# Design review: a minibinder for gamma-glutamyltranspeptidase

A phenylalanine on a helix of the target sits in the middle of this site, flanked by a strand edge on one side and a surface bearing tryptophans and an arginine on the other. The target is gamma-glutamyltranspeptidase/glutathione hydrolase from Alphaproteobacteria, possibly a single domain of it, and the binder has 66 residues. Every structure here is predicted, and every outcome is inferred from those predictions without any measurement.

Target sequence: MAPTIALKGGKPVFALGLPGGLRIFGSTLQAIVNLIDHGMTLQEAVEAPRLWTQGQELEIEDTFPATARTGLEARGWKVLSVPHVGGGMTAIEFDKDGTATGAACWRADGVAIGLGGGQARAGTRFWPDAPVVEEEGD

Starting binder: QDFEEIYAKESSGAQREFDIRLKGDEDWTIIFHGFPEDMSAKDAAKLLNLIYKTNDEAYDILNKNQ

The binder's second strand pairs with target Ile5 and Leu7. Its helix crosses target Phe25 and Leu29 and extends to target Arg75. Each step mutates the running best, initially this starting design. Residues belong to the binder unless marked as the target's.

## The charged rim and the central patch

Step 1 changes aspartate 25 to asparagine and glutamate 57 to methionine, and predicted binding is about the same. Loop residue 25 gives up its salt bridge to target Lys8, while helix residue 57 trades a hydrogen bond to target Trp77 for packing against target Leu72 and Arg75. Neither polar contact seems essential, though the new packing may offset their loss.

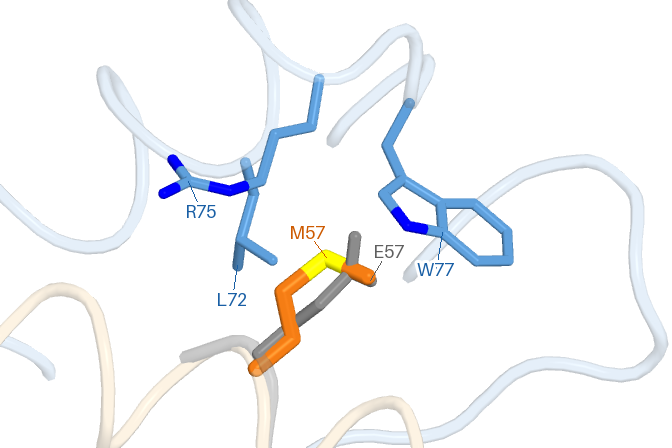
Glutamate 57 to methionine beside target Leu72, Arg75 and Trp77, with the old side chain gray, the new one orange and the target's residues blue. The close-ups each come from a single predicted structure, whose polar contacts are dashed; the discussion ignores those that don't recur across predictions.

Step 2, phenylalanine 32 to tyrosine with alanine 58 to arginine, is predicted to bind far worse. In the running best, strand residue Phe32 lies against target Thr4, Phe25 and Leu29, and helix residue Ala58 grazes target Leu51, Phe64 and Leu72. A hydroxyl or a bulky cation may be hard to bury in such greasy surroundings, but the variant cannot be placed reliably, so its contacts are unknown.

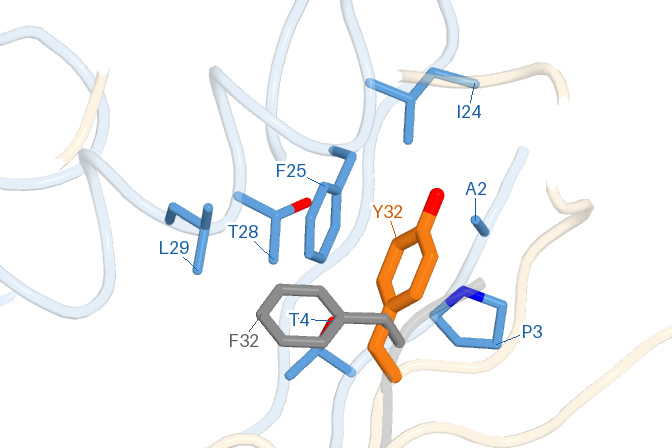
Phenylalanine 32 to tyrosine, with target residues including Thr4, Phe25 and Leu29.

Step 3 takes glutamine 15 to arginine and aspartate 60 to glutamate, leaving the score about level. Position 15, on the first strand, loses only a glancing touch on target Ala2. On the helix, the longer Glu60 preserves the salt bridge to target Arg75.

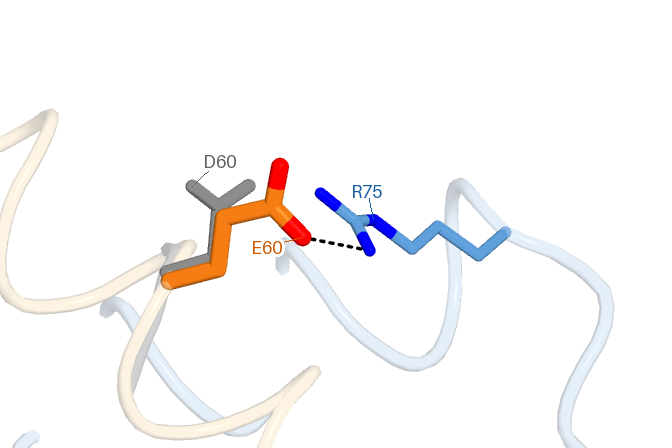
Aspartate 60 to glutamate beside target Arg75.

In step 4, glutamate 4 to leucine and alanine 8 to proline make little difference to predicted binding. Both loop positions start without a lasting contact; Leu4 now reaches target Leu29, while Pro8 stays free. Met39 gains target Phe25 and Leu47 loses target Trp52, so the shifts in packing may cancel.

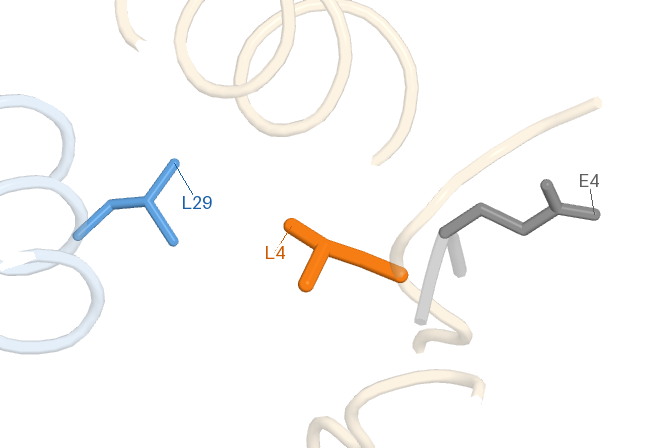
Glutamate 4 to leucine near target Leu29, with the old binder laid onto the new pose.

## The strand edge and the helix face

Step 5 changes tryptophan 28 to isoleucine and threonine 29 to tryptophan, and roughly ties with the running best. Trp28 spreads over target Ala6, Leu7, Lys8, Val13, Phe14 and Ile36, a patch that Ile28 only skims. Trp29 keeps the main-chain hydrogen bond to target Leu7, which needs no particular side chain. The contacts do not explain why losing so much packing costs so little.

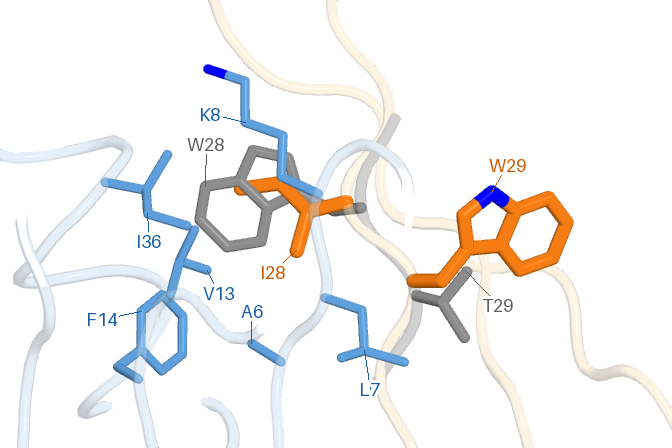
Tryptophan 28 to isoleucine and threonine 29 to tryptophan, with target Ala6, Leu7, Lys8, Val13, Phe14 and Ile36.

Step 6, leucine 48 to lysine with isoleucine 61 to tyrosine, is inferior by the score. Lys48 keeps target Leu29 and adds target Phe25, but brings a charge to a hydrophobic patch. Farther along the helix, Tyr61 leaves target Leu72 and Arg75 for target Thr67 and Ala68. Either the charge or the displaced packing could be responsible.

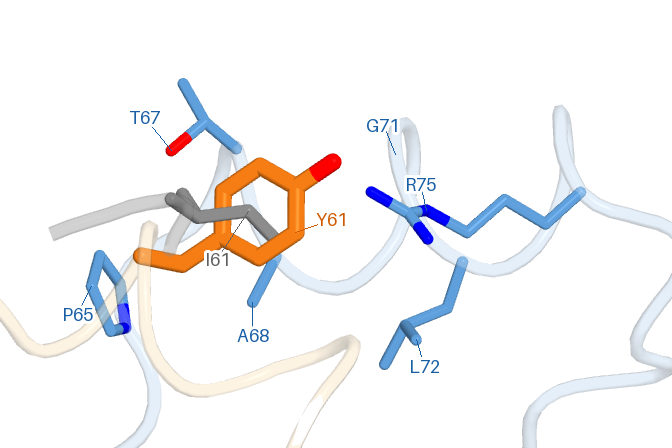
Isoleucine 61 to tyrosine near target Thr67, Ala68, Gly71, Leu72 and Arg75, with the old binder laid onto the new pose.

Step 7 pairs leucine 48 to glycine with glutamate 57 to lysine and is predicted to bind worse. Glycine removes most of the packing on target Leu29 and tends to loosen helices. Lys57 replaces the hydrogen bond to target Trp77 with a positive charge beside target Arg75, whose salt bridge to Asp60 disappears. Both mutations plausibly contribute.

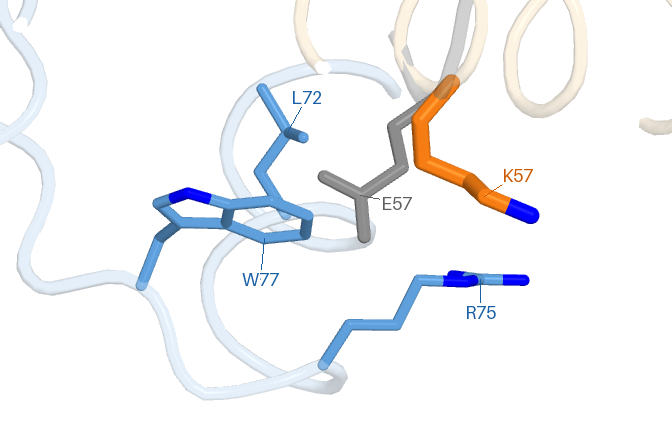
Glutamate 57 to lysine beside target Leu72, Arg75 and Trp77.

Step 8 pairs isoleucine 20 to threonine with asparagine 55 to histidine and is predicted to bind better. Strand position 20 loses only a faint contact with target Leu29. On the helix, Asn55 hydrogen-bonds to target His38, whereas His55 bonds to target Asn34 and rests against target Gln30 and Val33. A ring that both packs and bonds is the likelier source of the gain, though it is not tested alone. Both mutations pass into the running best.

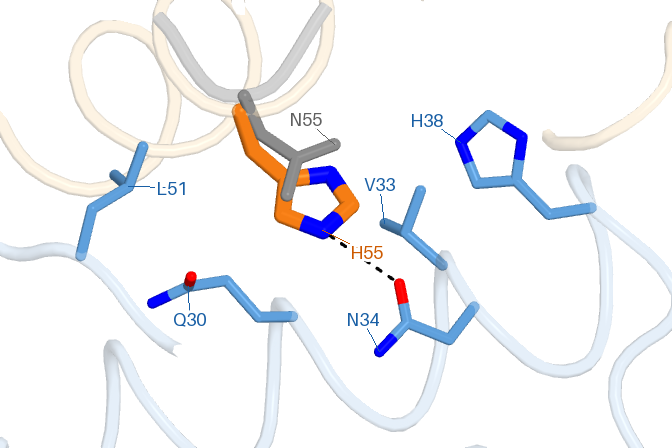
Asparagine 55 to histidine among target Gln30, Val33, Asn34, His38 and Leu51.

With tryptophan 28 to proline and leucine 48 to isoleucine, step 9 is inferior by the score. Ile48 retains target Phe25 and Leu29, but the broad Trp28 footprint shrinks to a brush with target Leu7. Since step 5 tolerates isoleucine at 28, lost packing is an incomplete explanation. Proline may distort the strand, or the branched Ile48 may suit the helix less well.

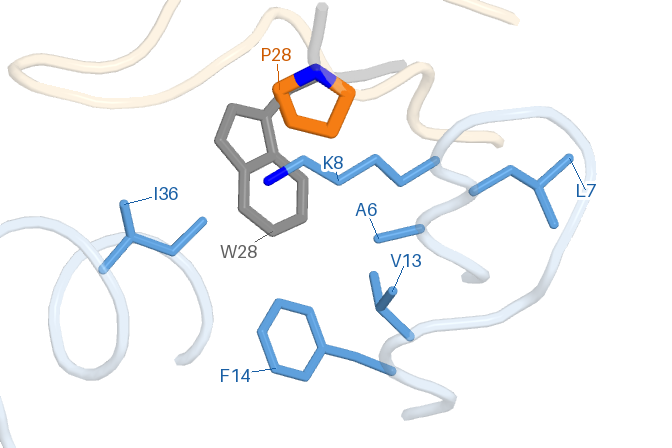
Tryptophan 28 to proline, with target Ala6, Leu7, Lys8, Val13, Phe14 and Ile36.

Step 10 changes aspartate 27 to phenylalanine and isoleucine 30 to glutamine, and predicted binding is far worse. Loop position 27 is marginal both before and after, but Gln30 loses the hydrophobic contact with target Ile32. The pose shifts, and Trp28 comes off target Ala6 and Lys8. A polar group at 30 may unseat the strand, although Phe27 could share the blame.

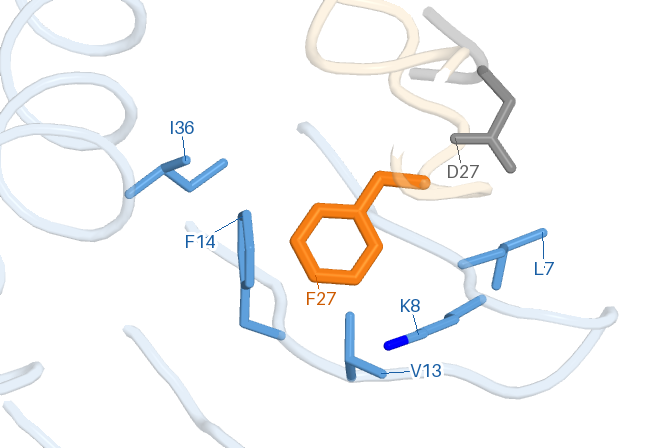
Aspartate 27 to phenylalanine near target Leu7, Lys8 and Phe14, with the old binder laid onto the new pose.

## Around target Phe25 and Asp37

Step 11, phenylalanine 35 to glutamate with tyrosine 52 to threonine, is predicted to bind worse. Loop residue 35 largely lets go of target Phe25. On the helix, the short Thr52 makes neither the tyrosine's contact with target Val33 nor its hydrogen bond to target Asp37. Either aromatic loss could account for the decline.

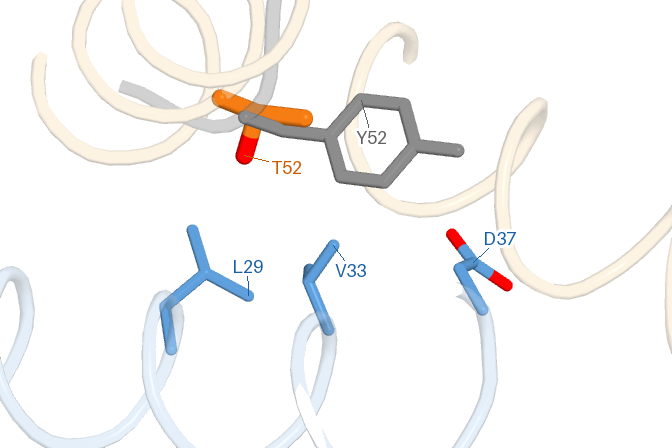
Tyrosine 52 to threonine beside target Leu29, Val33 and Asp37.

In step 12, lysine 23 to proline and aspartate 25 to asparagine leave the score essentially unchanged. Pro23 drops the packing on target Ile36 and a backbone hydrogen bond to target Asp37, which also loses its bond to Tyr52. Position 25, unengaged in the running best, now hydrogen-bonds to that aspartate, perhaps compensating together with new packing by Pro36 and Met39.

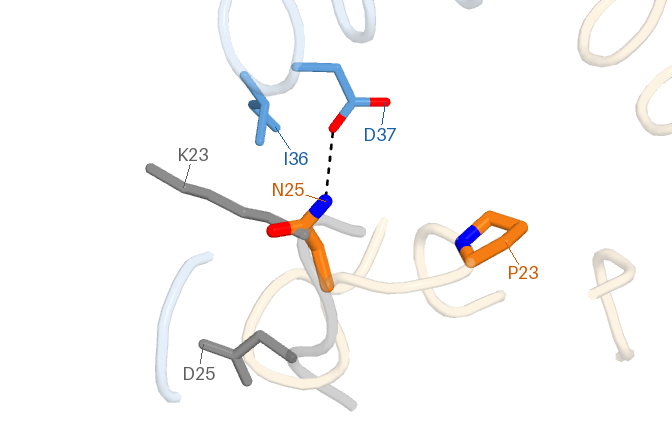
Lysine 23 to proline and aspartate 25 to asparagine near target Ile36 and Asp37, with the old binder laid onto the new pose.

Step 13 takes isoleucine 31 to valine and phenylalanine 35 to tyrosine, and the result is inferior by the score. Val31 keeps the strand pairing with target Ile5 but no longer reaches target Leu7. Tyr35 still meets target Phe25. The shortened side chain is the visible loss, though the added hydroxyl may also carry a cost.

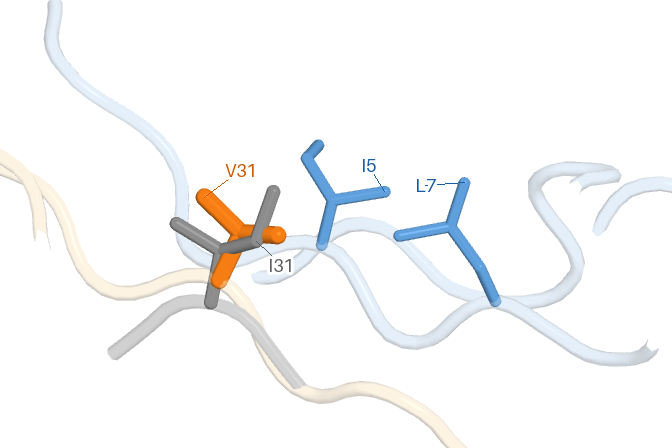
Isoleucine 31 to valine beside target Ile5 and Leu7.

## The binder helix and the outlying loops

Step 14, glutamate 37 to valine with glutamate 57 to proline, is predicted to bind far worse. Loop residue Glu37 has no stable partner to lose, while Glu57 bonds to target Trp77; the variant yields no trustworthy complex. Methionine gives up that same bond in step 1 without a net penalty, so disruption of the helix by proline is a more plausible cause.

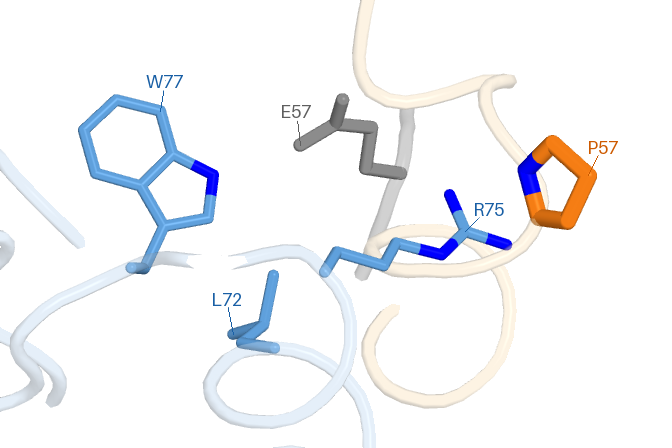
Glutamate 57 to proline near target Leu72, Arg75 and Trp77, with the variant laid onto the earlier design's pose.

Step 15, lysine 42 to glutamate with tyrosine 59 to methionine, is superior by the score. Position 42 stays clear of the target, and Met59 keeps target His38 while releasing target Met40. Elsewhere, Tyr52 gains target Leu29 and Ala58 gains target Leu72. The flexible methionine may let the helix settle closer, though the charge reversal at 42 could also matter. The running best takes on both mutations.

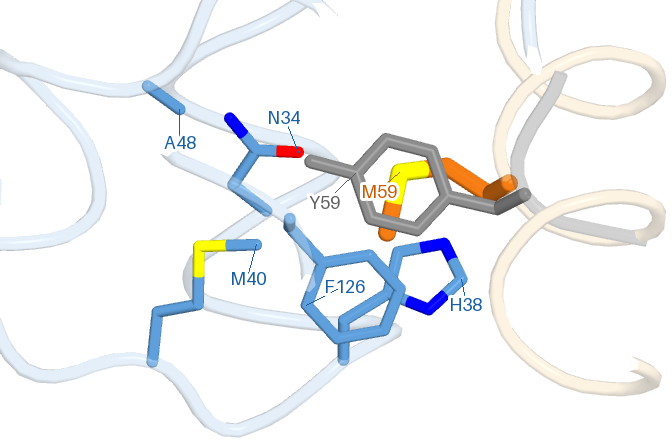
Tyrosine 59 to methionine among target Asn34, His38, Met40, Ala48 and Phe126.

Step 16 changes glutamate 4 to leucine and lysine 53 to arginine, and is predicted to bind worse. Neither original residue holds the target, and of the replacements only Leu4 grazes it, at target Leu29. Lys23 loses its bond to target Asp37, and Glu26 its packing on target Lys8. Leu4 is tolerated in step 4, which casts suspicion on Arg53, although the background differs.

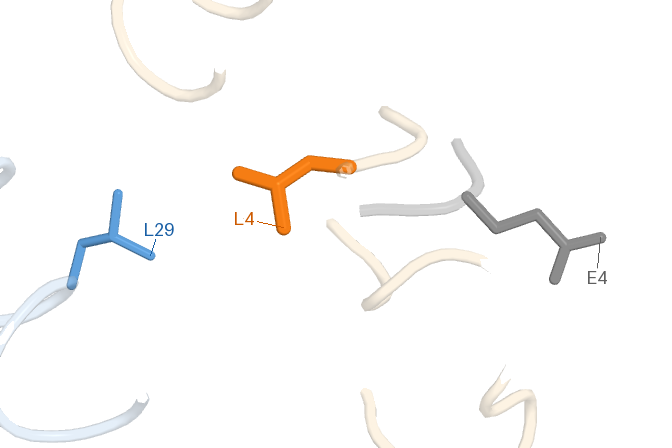
Glutamate 4 to leucine beside target Leu29, with the old binder laid onto the new pose.

With aspartate 38 to serine and alanine 41 to leucine, step 17 is inferior by the score. These positions, where a loop leads into the helix, make no consistent target contact in either design. The effect appears indirect: Leu47 moves from target Phe25 and Gln54 toward target Leu22, and Lys23 loses its bond to target Asp37.

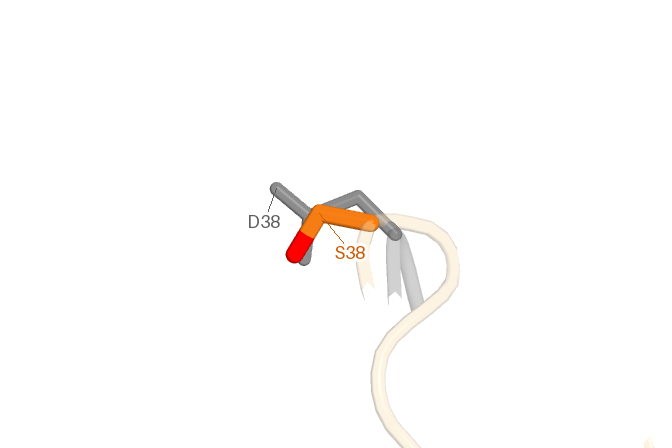
Aspartate 38 to serine, with no target residue close enough to be drawn.

Step 18 combines aspartate 25 to arginine with lysine 53 to arginine, and predicted binding is worse. Previously unengaged, position 25 gains packing on target Ile36 and a salt bridge to target Asp37, but Leu22 and Lys23 lose their holds on those residues. Arg25 may merely displace its neighbours. Arg53 stays off the target, yet it is shared with step 16 and may contribute.

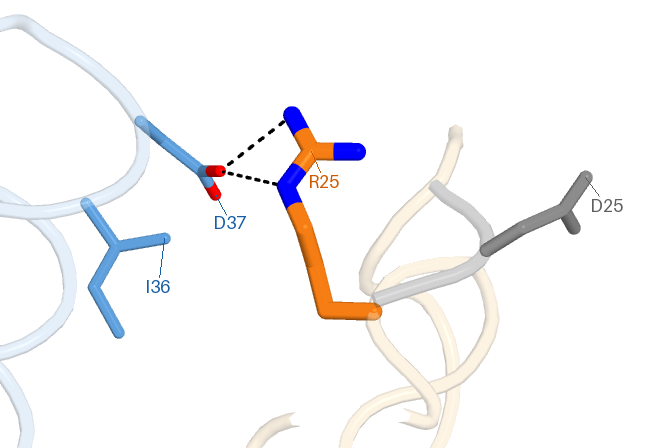
Aspartate 25 to arginine near target Ile36 and Asp37, with the old binder laid onto the new pose.

## The whole interface

The best design overall comes from step 15 and is predicted to bind far better than the start, with a confidently modelled interface. It carries isoleucine 20 to threonine, lysine 42 to glutamate, asparagine 55 to histidine and tyrosine 59 to methionine.

Final binder: QDFEEIYAKESSGAQREFDTRLKGDEDWTIIFHGFPEDMSAEDAAKLLNLIYKTHDEAMDILNKNQ

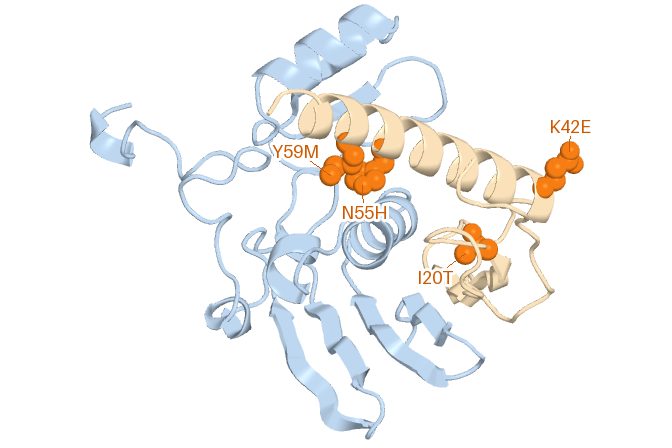
The final complex, with the target pale blue, the binder pale orange and the side chains that differ from the start as orange spheres.

Because mutations come in pairs, preferences at single positions remain inferences. The predictions favor a strand paired through residues 29 and 31 with target Leu7 and Ile5, carrying full-sized hydrophobic side chains at 30 and 31. They favor nonpolar cover for target Phe25 and Leu29, supplied by Phe32, Phe35, Leu47, Leu48 and Ile51. Along the helix, they favor rings that both pack and hydrogen-bond at 52 and 55, a small residue at 58, methionine at 59, and an acid at 60 with isoleucine at 61 facing target Arg75.

The predictions disfavor proline in the pairing strand or the helix, polar or charged groups on the hydrophobic patches, and positive charge beside target Arg75. Extra contacts from loop positions 4 and 25 bring no predicted gain, and even positions clear of the target need care, since mutations there can coincide with lost contacts elsewhere.